# Substitutions in a minibinder against a Hyphomicrobiales DNA-binding response regulator

The target is a DNA-binding response regulator from Hyphomicrobiales.

Target sequence: MRVLIVDDHPMVIAGCRGMLSGQSDIEVLEARDADAALEAHASAQPDVIVLDINLPGLSGFELLRRMLKRKPDTKAIVFTMNDDPVFAARSIEHGAKGYLAKSEDPAQFVKAVRMVAAGERYLSNQVAQKLAFFDQKHGANPLDGLSGRELEILRLLAEGKGMAEIAHIMRVSYKTVANSCSLLKRKLAARSRADLIRIAVENKLAKELV

Starting binder sequence: MKLTKEQKKELETLRQMFKSFLERNGVELPEGVDPEDMTPEEMLEFLKEHGVNASMFEYFYENFMAEVKQ

Co-folded model of the target and the binder:
Amino acid sequence: MRVLIVDDHPMVIAGCRGMLSGQSDIEVLEARDADAALEAHASAQPDVIVLDINLPGLSGFELLRRMLKRKPDTKAIVFTMNDDPVFAARSIEHGAKGYLAKSEDPAQFVKAVRMVAAGERYLSNQVAQKLAFFDQKHGANPLDGLSGRELEILRLLAEGKGMAEIAHIMRVSYKTVANSCSLLKRKLAARSRADLIRIAVENKLAKELV
Amino acid sequence: MKLTKEQKKELETLRQMFKSFLERNGVELPEGVDPEDMTPEEMLEFLKEHGVNASMFEYFYENFMAEVKQ
């Protein structure tokens, strides 16, 4: 079985190889950006793709969409820093077969790869419960119209990050962040950056469904 | 120790992971302790001392430290 790891952090790629090293039937491929990932997807035809949504340049959600358009049976696991149900819901909407936070147990990583390769879906129990409650609000979530990049920028704004800092974290130009903020204001009917932050905080608070 | 630009980005990612592990496990840092001032070793030691399952953090930590040693 071939597993493609898509992440721009060498330590994450090496960590994923380490977690899979006991699996003699798994060949690990790697890509550090979206272009390399698209090339490897076409040429090597991996059985499973482990994808970080915070890639430089092209959003991981857009990358997944392009892979699925080319090959509809593409099996992808989103492997990300975020355990927020909004990102999990968005990943499923973009056709991901699994969602795994980088803060989870390494045993869950191998399990997720095996389950998705077998045609099953992988979600942790915590994420699945949060997602079930979150998904009941059809059409009421103001974040439904946002791209993966826009959603991540909004989250970083809500954490109090400035646009220059966001550009650095996401490895995109300041102009890209500024354009995304303008688009966010239009999509969310926000009058200002303060309105964007308020909307983001309200939706994060609305995700506490216990 | 001197870090490359790429290693500085990885350190920031590792710090974000540390914060995520704290939040997930309901662990707070002592008053006056800033994650921005902690070394990767201090982060790992803190997670272990507080009974947090740091196995995945440790995978990334070890690979980061191996890169820095080069």
């Amino acid at each position: 079985m071939r597993v493609l790891i898509v992440d721009d952090h060498p330590m994450v790629i090496a960590g994923c190889r380490g977690m899979l090293s006991g699996q003699s039937d798994i060949e690990v491929l790697e890509a550090r950006d979206a272009d390399a990932a698209l090339e490897a997807h076409a040429s090597a035809q991996p059985d499973v793709i482990v994808l970080d949504i915070n890639l430089p340049g092209l959003s991981g959600f857009e990358l997944l969409r392009r892979m699925l358009k080319r090959k509809p049976d593409t099996k992808a696991i989103v492997f990300t820093m975020n355990d927020d149900p909004v990102f999990a819901a968005r990943s499923i909407e973009h056709g991901a077969k699994g969602y795994l936070a980088k803060s989870e147990d390494p045993a869950q990583f191998v399990k997720a790869v095996r389950m998705v390769a077998a045609g099953e879906r992988y979600l942790s129990n915590q994420v699945a419960q949060k997602l079930a409650f979150f998904d009941q609000k059809h059409g009421a979530n103001p974040l439904d119209g946002l791209s993966g990049r826009e959603l991540e920028i909004l989250r970083l704004l809500a954490e109090g990050k400035g646009m220059a800092e966001i550009a650095h974290i996401m490895r995109v130009s300041y102009k890209t962040v500024a354009n995304s903020c303008s688009l966010l204001k239009r999509k969310l009917a926000a009058r200002s950056r303060a309105d964007l932050i308020r909307i983001a905080v309200e939706n994060k608070l609305a995700k506490e469904l216990v | 120790m001197k870090l490359t630009k790429e290693q500085k980005k990885e350190l920031e990612t590792l710090r974000q992971m540390f914060k995520s592990f704290l939040e997930r496990n309901g662990v707070e840092l002592p008053e006056g302790v800033d994650p921005e001032d902690m070394t990767p070793e201090e982060m790992l030691e803190f997670l272990k001392e507080h009974g947090v399952n740091a196995s995945m953090f440790e995978y990334f930590y070890e690979n980061f430290m191996a890169e820095v040693k080069q």

All structures and outcomes described here are computed predictions, and none has been measured.

## Met56Leu + Glu67Leu

Met56Leu + Glu67Leu is predicted to weaken binding greatly. In the starting binder's third helix, Met56 lies against target Met19, Phe79, Lys102 and Glu104 through Pro106, while Glu67 hydrogen-bonds to the backbone of target Met11. The mutant cannot be placed reliably on the target. Branched leucine may fit poorly where flexible methionine sits, but the pair does not separate the two effects.

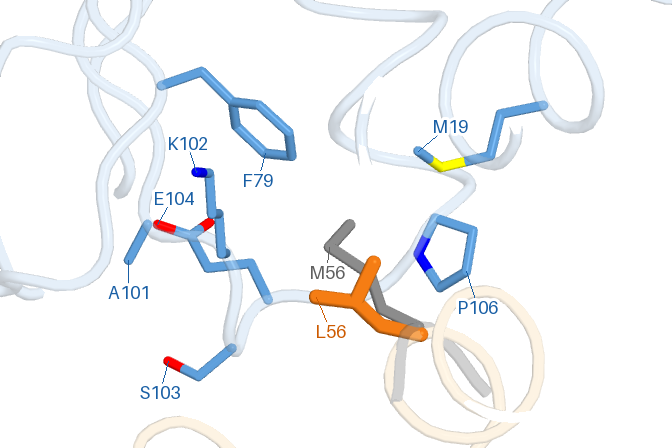
Met56Leu overlaid on the earlier pose, with the old side chain gray, the new one orange and target residues, including Met19, Phe79 and Pro106, blue. The close-ups each come from a single predicted structure, whose polar contacts are dashed; the discussion ignores those that don't recur across predictions.

## Glu10Met + Phe64Leu

Given Glu10Met + Phe64Leu, the binder is expected to bind far worse. Glu10, in its first helix, rests against target His9, Pro10 and Met11 and hydrogen-bonds to the Met11 backbone; binder Phe64 also contacts Met11. No dependable complex emerges, perhaps because the carboxylate, the aromatic ring or both are needed.

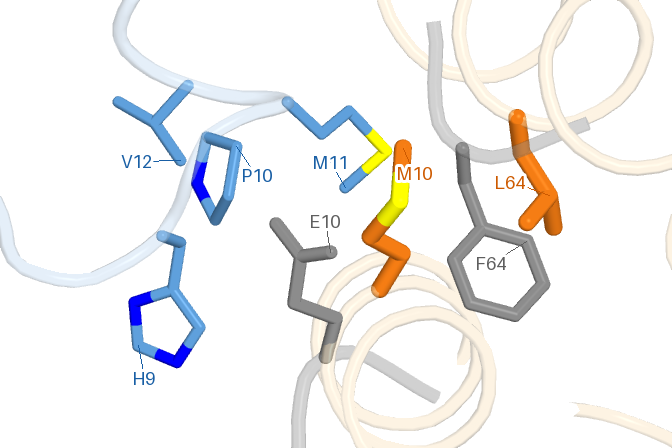
Glu10Met + Phe64Leu with target His9, Pro10, Met11 and Val12.

## Glu10Ala + Arg24Gln

In silico, the affinity of Glu10Ala + Arg24Gln declines relative to the starting design, and its binding mode is uncertain. Alanine cannot make the side-chain hydrogen bond of binder Glu10. Binder Arg24 hydrogen-bonds to target Gln126 and pairs with target Asp83 in a salt bridge that neutral glutamine cannot form. Either loss could matter.

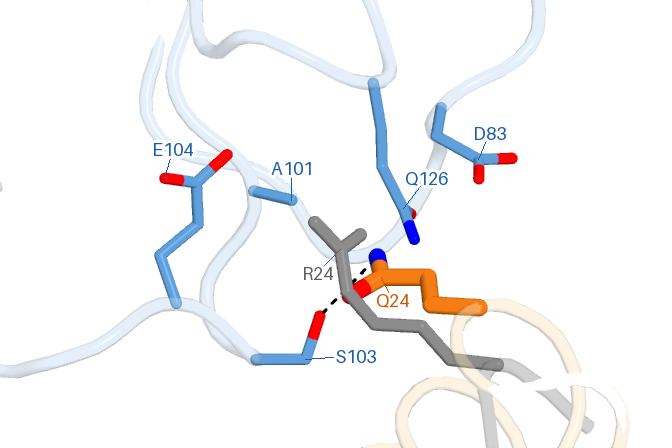
Arg24Gln with target Asp83, Ser103, Glu104 and Gln126.

## Glu67Gln

With Glu67Gln, the binder's predicted hold is neither appreciably tighter nor looser. Glutamine gives up the hydrogen bond to the target Met11 backbone and only grazes Pro10 and Met11, suggesting that this bond contributes little.

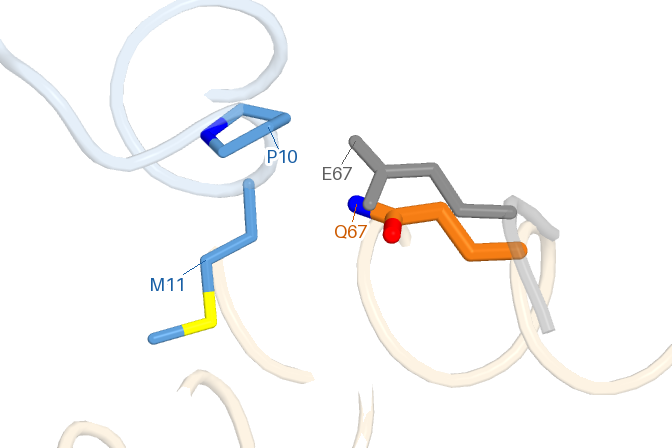
Glu67Gln with target Pro10 and Met11.

## Met56His

Once Met56His is made, the modelled interaction is severely undermined, and the binder has no well-defined position. A rigid, polar ring probably cannot replace methionine against the hydrophobic target residues Met19, Phe79 and Pro106.

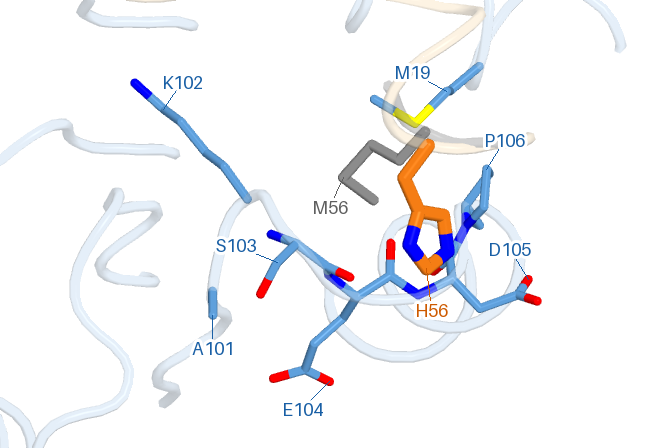
Met56His overlaid on the earlier pose, with target Met19, Lys102 and Pro106.

## Glu10Val

Glu10Val sharply weakens predicted binding, leaving no reliable complex. Short, nonpolar valine cannot reproduce glutamate's hydrogen bond to the target Met11 backbone and may not span His9 and Pro10. Replacing binder Glu10 is thus enough by itself to disrupt the modelled interface.

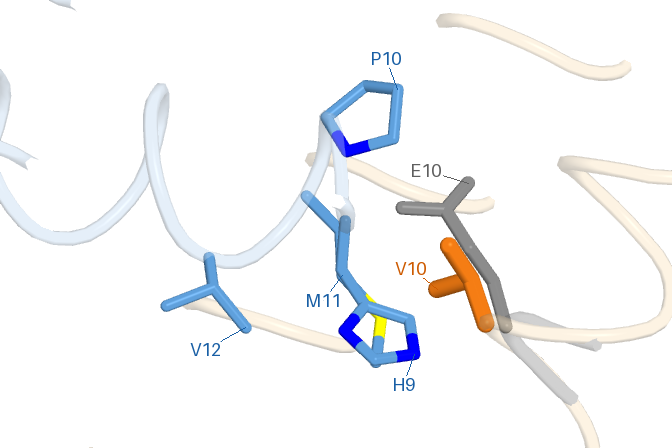
Glu10Val overlaid on the earlier pose, with target His9, Pro10 and Met11.

## Glu67Asp

A binder given Glu67Asp is expected to bind much as before. The shorter acid loses the hydrogen bond to target Met11 and makes no lasting contact, again implying that the bond is dispensable. The starting design remains the best design so far.

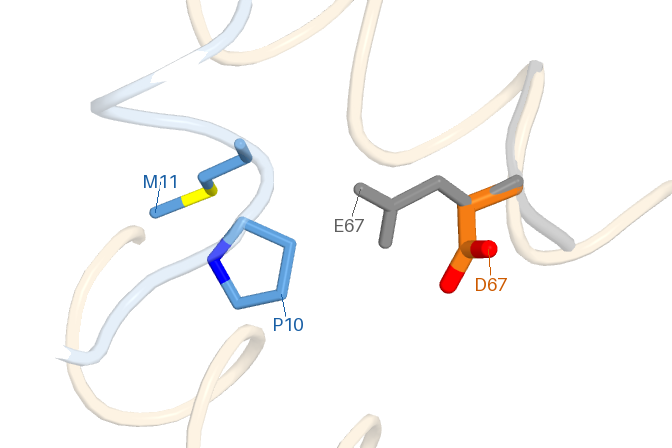
Glu67Asp with target Pro10 and Met11.

## Thr13His

The computed affinity of Thr13His improves over the starting design, and the substitution is carried forward. In the first helix, binder Thr13 touches target His9 and Met11 and hydrogen-bonds to His9. Histidine still touches both, adds target Met81 and hydrogen-bonds to target Lys102 instead. This wider reach plausibly explains the gain, which comes even though binder Glu67 loses its hydrogen bond.

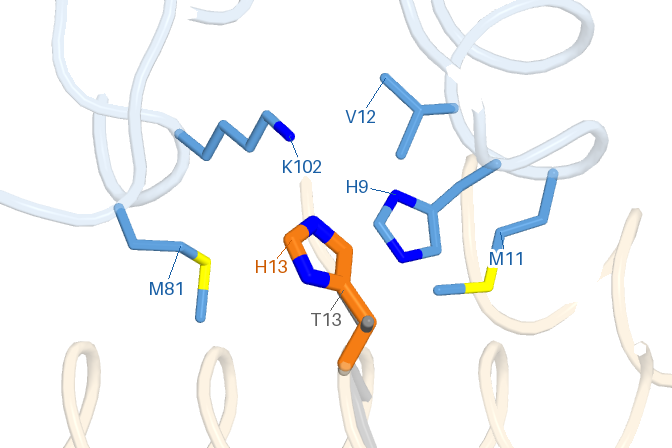
Thr13His with target His9, Met11, Met81 and Lys102.

## His13Arg

His13Arg loosens the predicted hold, so histidine stays. Arginine keeps the contacts with target His9, Met11 and Met81 and gains a salt bridge to target Asp52. However, it replaces the hydrogen bond to target Lys102 with a positive charge near that lysine, which may cost more than the bridge returns.

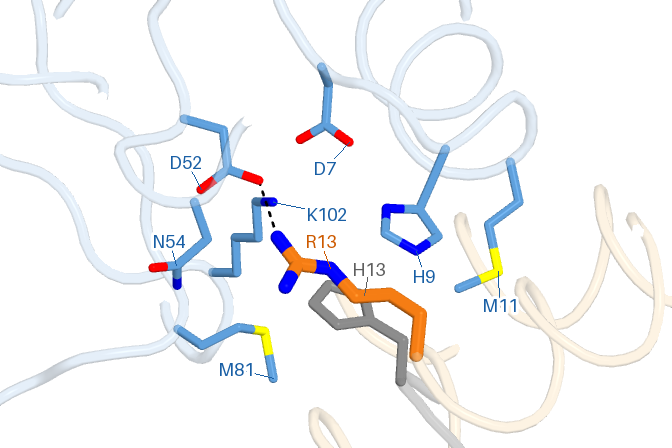
His13Arg with target His9, Asp52, Met81 and Lys102.

## Arg24Lys

After Arg24Lys, the modelled interaction is essentially preserved. In the best design so far, binder Arg24 touches target Ser103, forms a salt bridge with Glu104 and hydrogen-bonds to Gln126. Lysine loses the bridge but hydrogen-bonds to target Ser103 and Gln126, apparently an even exchange. Arginine is retained.

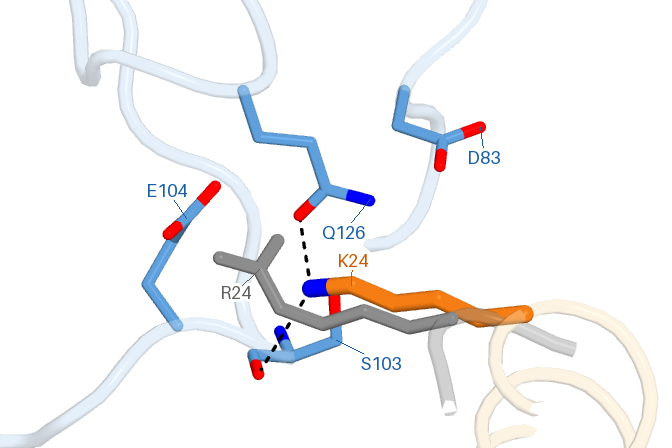
Arg24Lys with target Ser103, Glu104 and Gln126.

## Ser20Arg + Phe21Leu

Ser20Arg + Phe21Leu is predicted to strengthen binding, and both first-helix substitutions are kept. Like serine, binder Arg20 only brushes target Met81, adding a glancing contact with target Lys207. Binder Leu21 meets target Ser103 as phenylalanine does. These contacts do not explain the gain, and neither substitution can be credited alone.

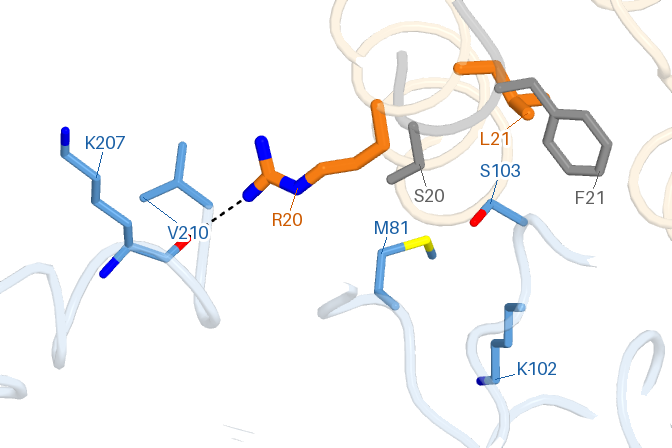
Ser20Arg + Phe21Leu with target Met81, Ser103 and Lys207.

## Met17Pro + Tyr59Met

If the binder receives Met17Pro + Tyr59Met, it is expected to bind much worse. Binder Met17 sits against target Met81 and Lys102, and binder Tyr59 against target Gly18, Met19 and Pro106; the mutant finds no convincing placement and is dropped. Proline lacks a backbone amide hydrogen and may distort the first helix, although its effect is not isolated.

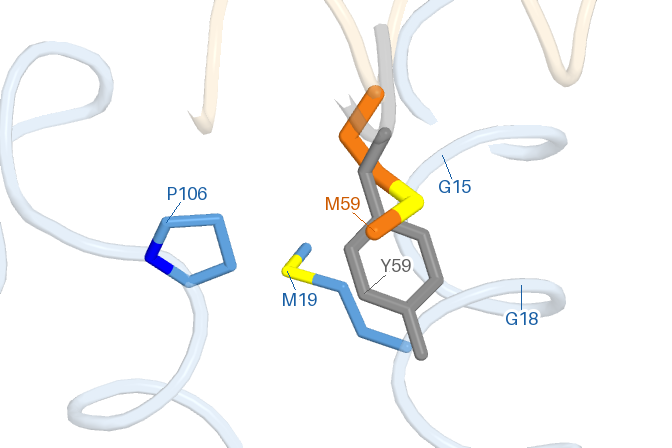
Tyr59Met with target Gly15, Gly18, Met19 and Pro106.

## Met17Leu

In silico, Met17Leu improves affinity over the best design so far and is adopted. Leucine maintains the contacts with target Met81 and Lys102 and adds Ser103. Nearby, binder Arg24 trades a salt bridge with target Asp83 for a hydrogen bond to the Ser103 backbone. A less flexible, helix-favoring hydrophobic residue may fit this surface more snugly.

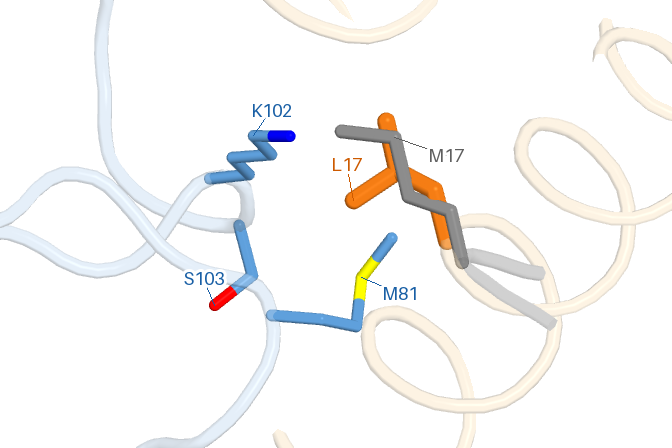
Met17Leu with target Met81, Lys102 and Ser103.

## Glu10Asp

The predicted effect of Glu10Asp is a looser hold, so glutamate stays. Aspartate preserves the hydrogen bond to the target Met11 backbone but loses contact with Pro10, and binder Phe60 loses contact with target Lys102. Glutamate's length therefore appears to matter along with its carboxylate.

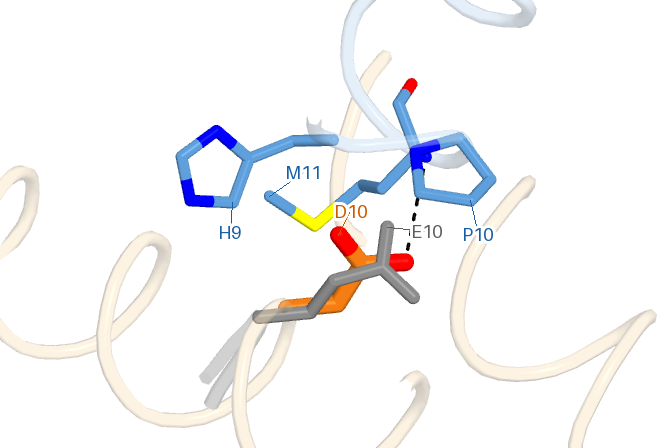
Glu10Asp with target His9, Pro10 and Met11.

## Glu10Leu + Lys19Met

Once Glu10Leu + Lys19Met is made, the computed interaction is badly undermined, and the mutant, which lacks a reliable docked position, is discarded. Binder Lys19 has no consistent target contact to lose, whereas leucine cannot supply Glu10's hydrogen bond to target Met11. Position 10 is the likelier cause given Glu10Val, though Lys19Met is not tested alone.

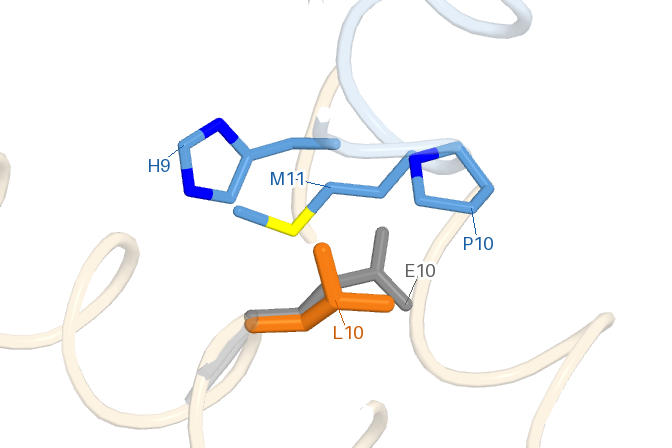
Glu10Leu overlaid on the earlier pose, with target His9, Pro10 and Met11.

## Tyr59Ile

Tyr59Ile strengthens predicted binding and is carried forward. From the third helix, tyrosine contacts target Gly15, Gly18, Met19 and Pro106, and isoleucine keeps all but Gly18. A compact aliphatic side chain may suit this nonpolar patch better than a bulky phenol. Elsewhere, binder Arg24 regains its salt bridge with target Asp83, and binder Glu67 meets target Pro10.

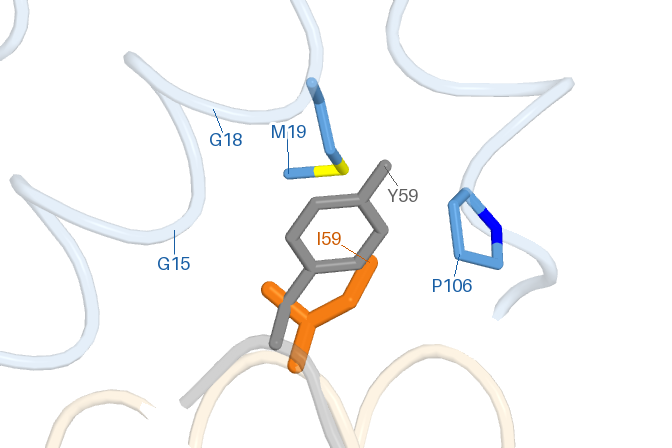
Tyr59Ile with target Gly15, Gly18, Met19 and Pro106.

## Glu36Asp

Given Glu36Asp, the binder is expected to bind about equally well, and the substitution is not kept. Neither acid at this loop position steadily engages the target. The salt bridge from binder Arg24 to target Asp83 disappears without evident cost.

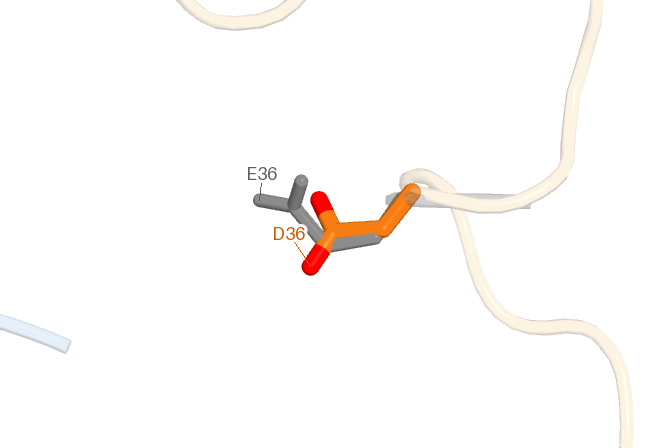
Glu36Asp, with no target residue near enough to be drawn.

## Gln16Glu

The computed affinity of Gln16Glu is on par with the best design so far, which keeps glutamine. Glutamate rests against target Met81, which glutamine only skims from the first helix, while binder Arg24 again loses its bridge to target Asp83. These changes may be minor or may cancel.

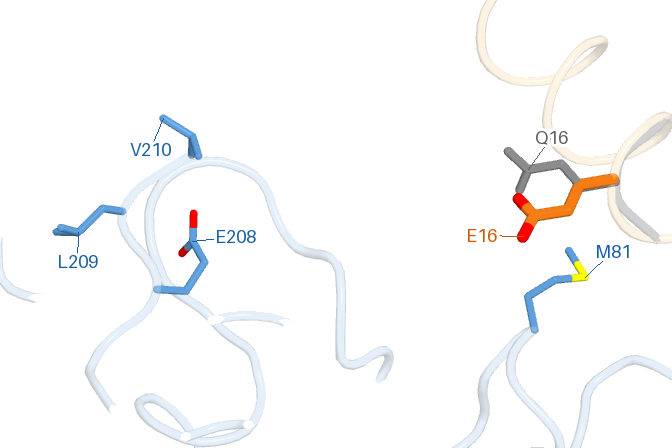
Gln16Glu with target Met81, Glu208, Leu209 and Val210.

## Thr13His + Met17Leu + Ser20Arg + Phe21Leu + Tyr59Ile

The best design overall combines these substitutions and is predicted to bind far better than the starting design, with a confidently modelled interface.

Final binder sequence: MKLTKEQKKELEHLRQLFKRLLERNGVELPEGVDPEDMTPEEMLEFLKEHGVNASMFEIFYENFMAEVKQ

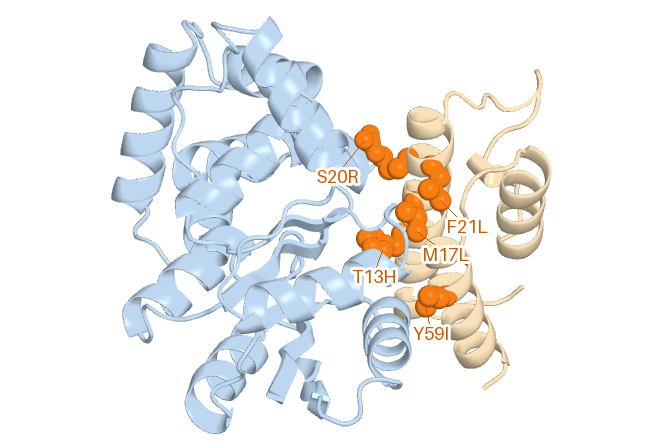
The final complex, with the target pale blue, the binder pale orange and side chains that differ from the start as orange spheres.

The predictions favor a binder that presents two helices to the target. On the first, they favor glutamate at position 10, which both covers target Pro10 and hydrogen-bonds to the Met11 backbone. They also favor histidine at 13, reaching target Met81 and Lys102, and leucine at 17, against target Met81, Lys102 and Ser103. Binder Arg20 and Leu21 are favored as a pair, with Arg20 forming a salt bridge to target Asp83 in the final model. Position 24 accepts arginine or lysine.

On the third helix, the predictions favor hydrophobic side chains: methionine at 56 against target Met19, Phe79 and Pro106, and isoleucine at 59 against target Gly15, Met19 and Pro106. Binder Phe60, never varied, covers the adjoining surface around target Met11, Val12 and Phe79. Binder positions 16, 36 and 67 tolerate conservative substitutions. The predictions argue against a shorter or nonpolar residue at 10, arginine at 13, histidine at 56 and, less certainly, leucine at 56 or proline within the first helix.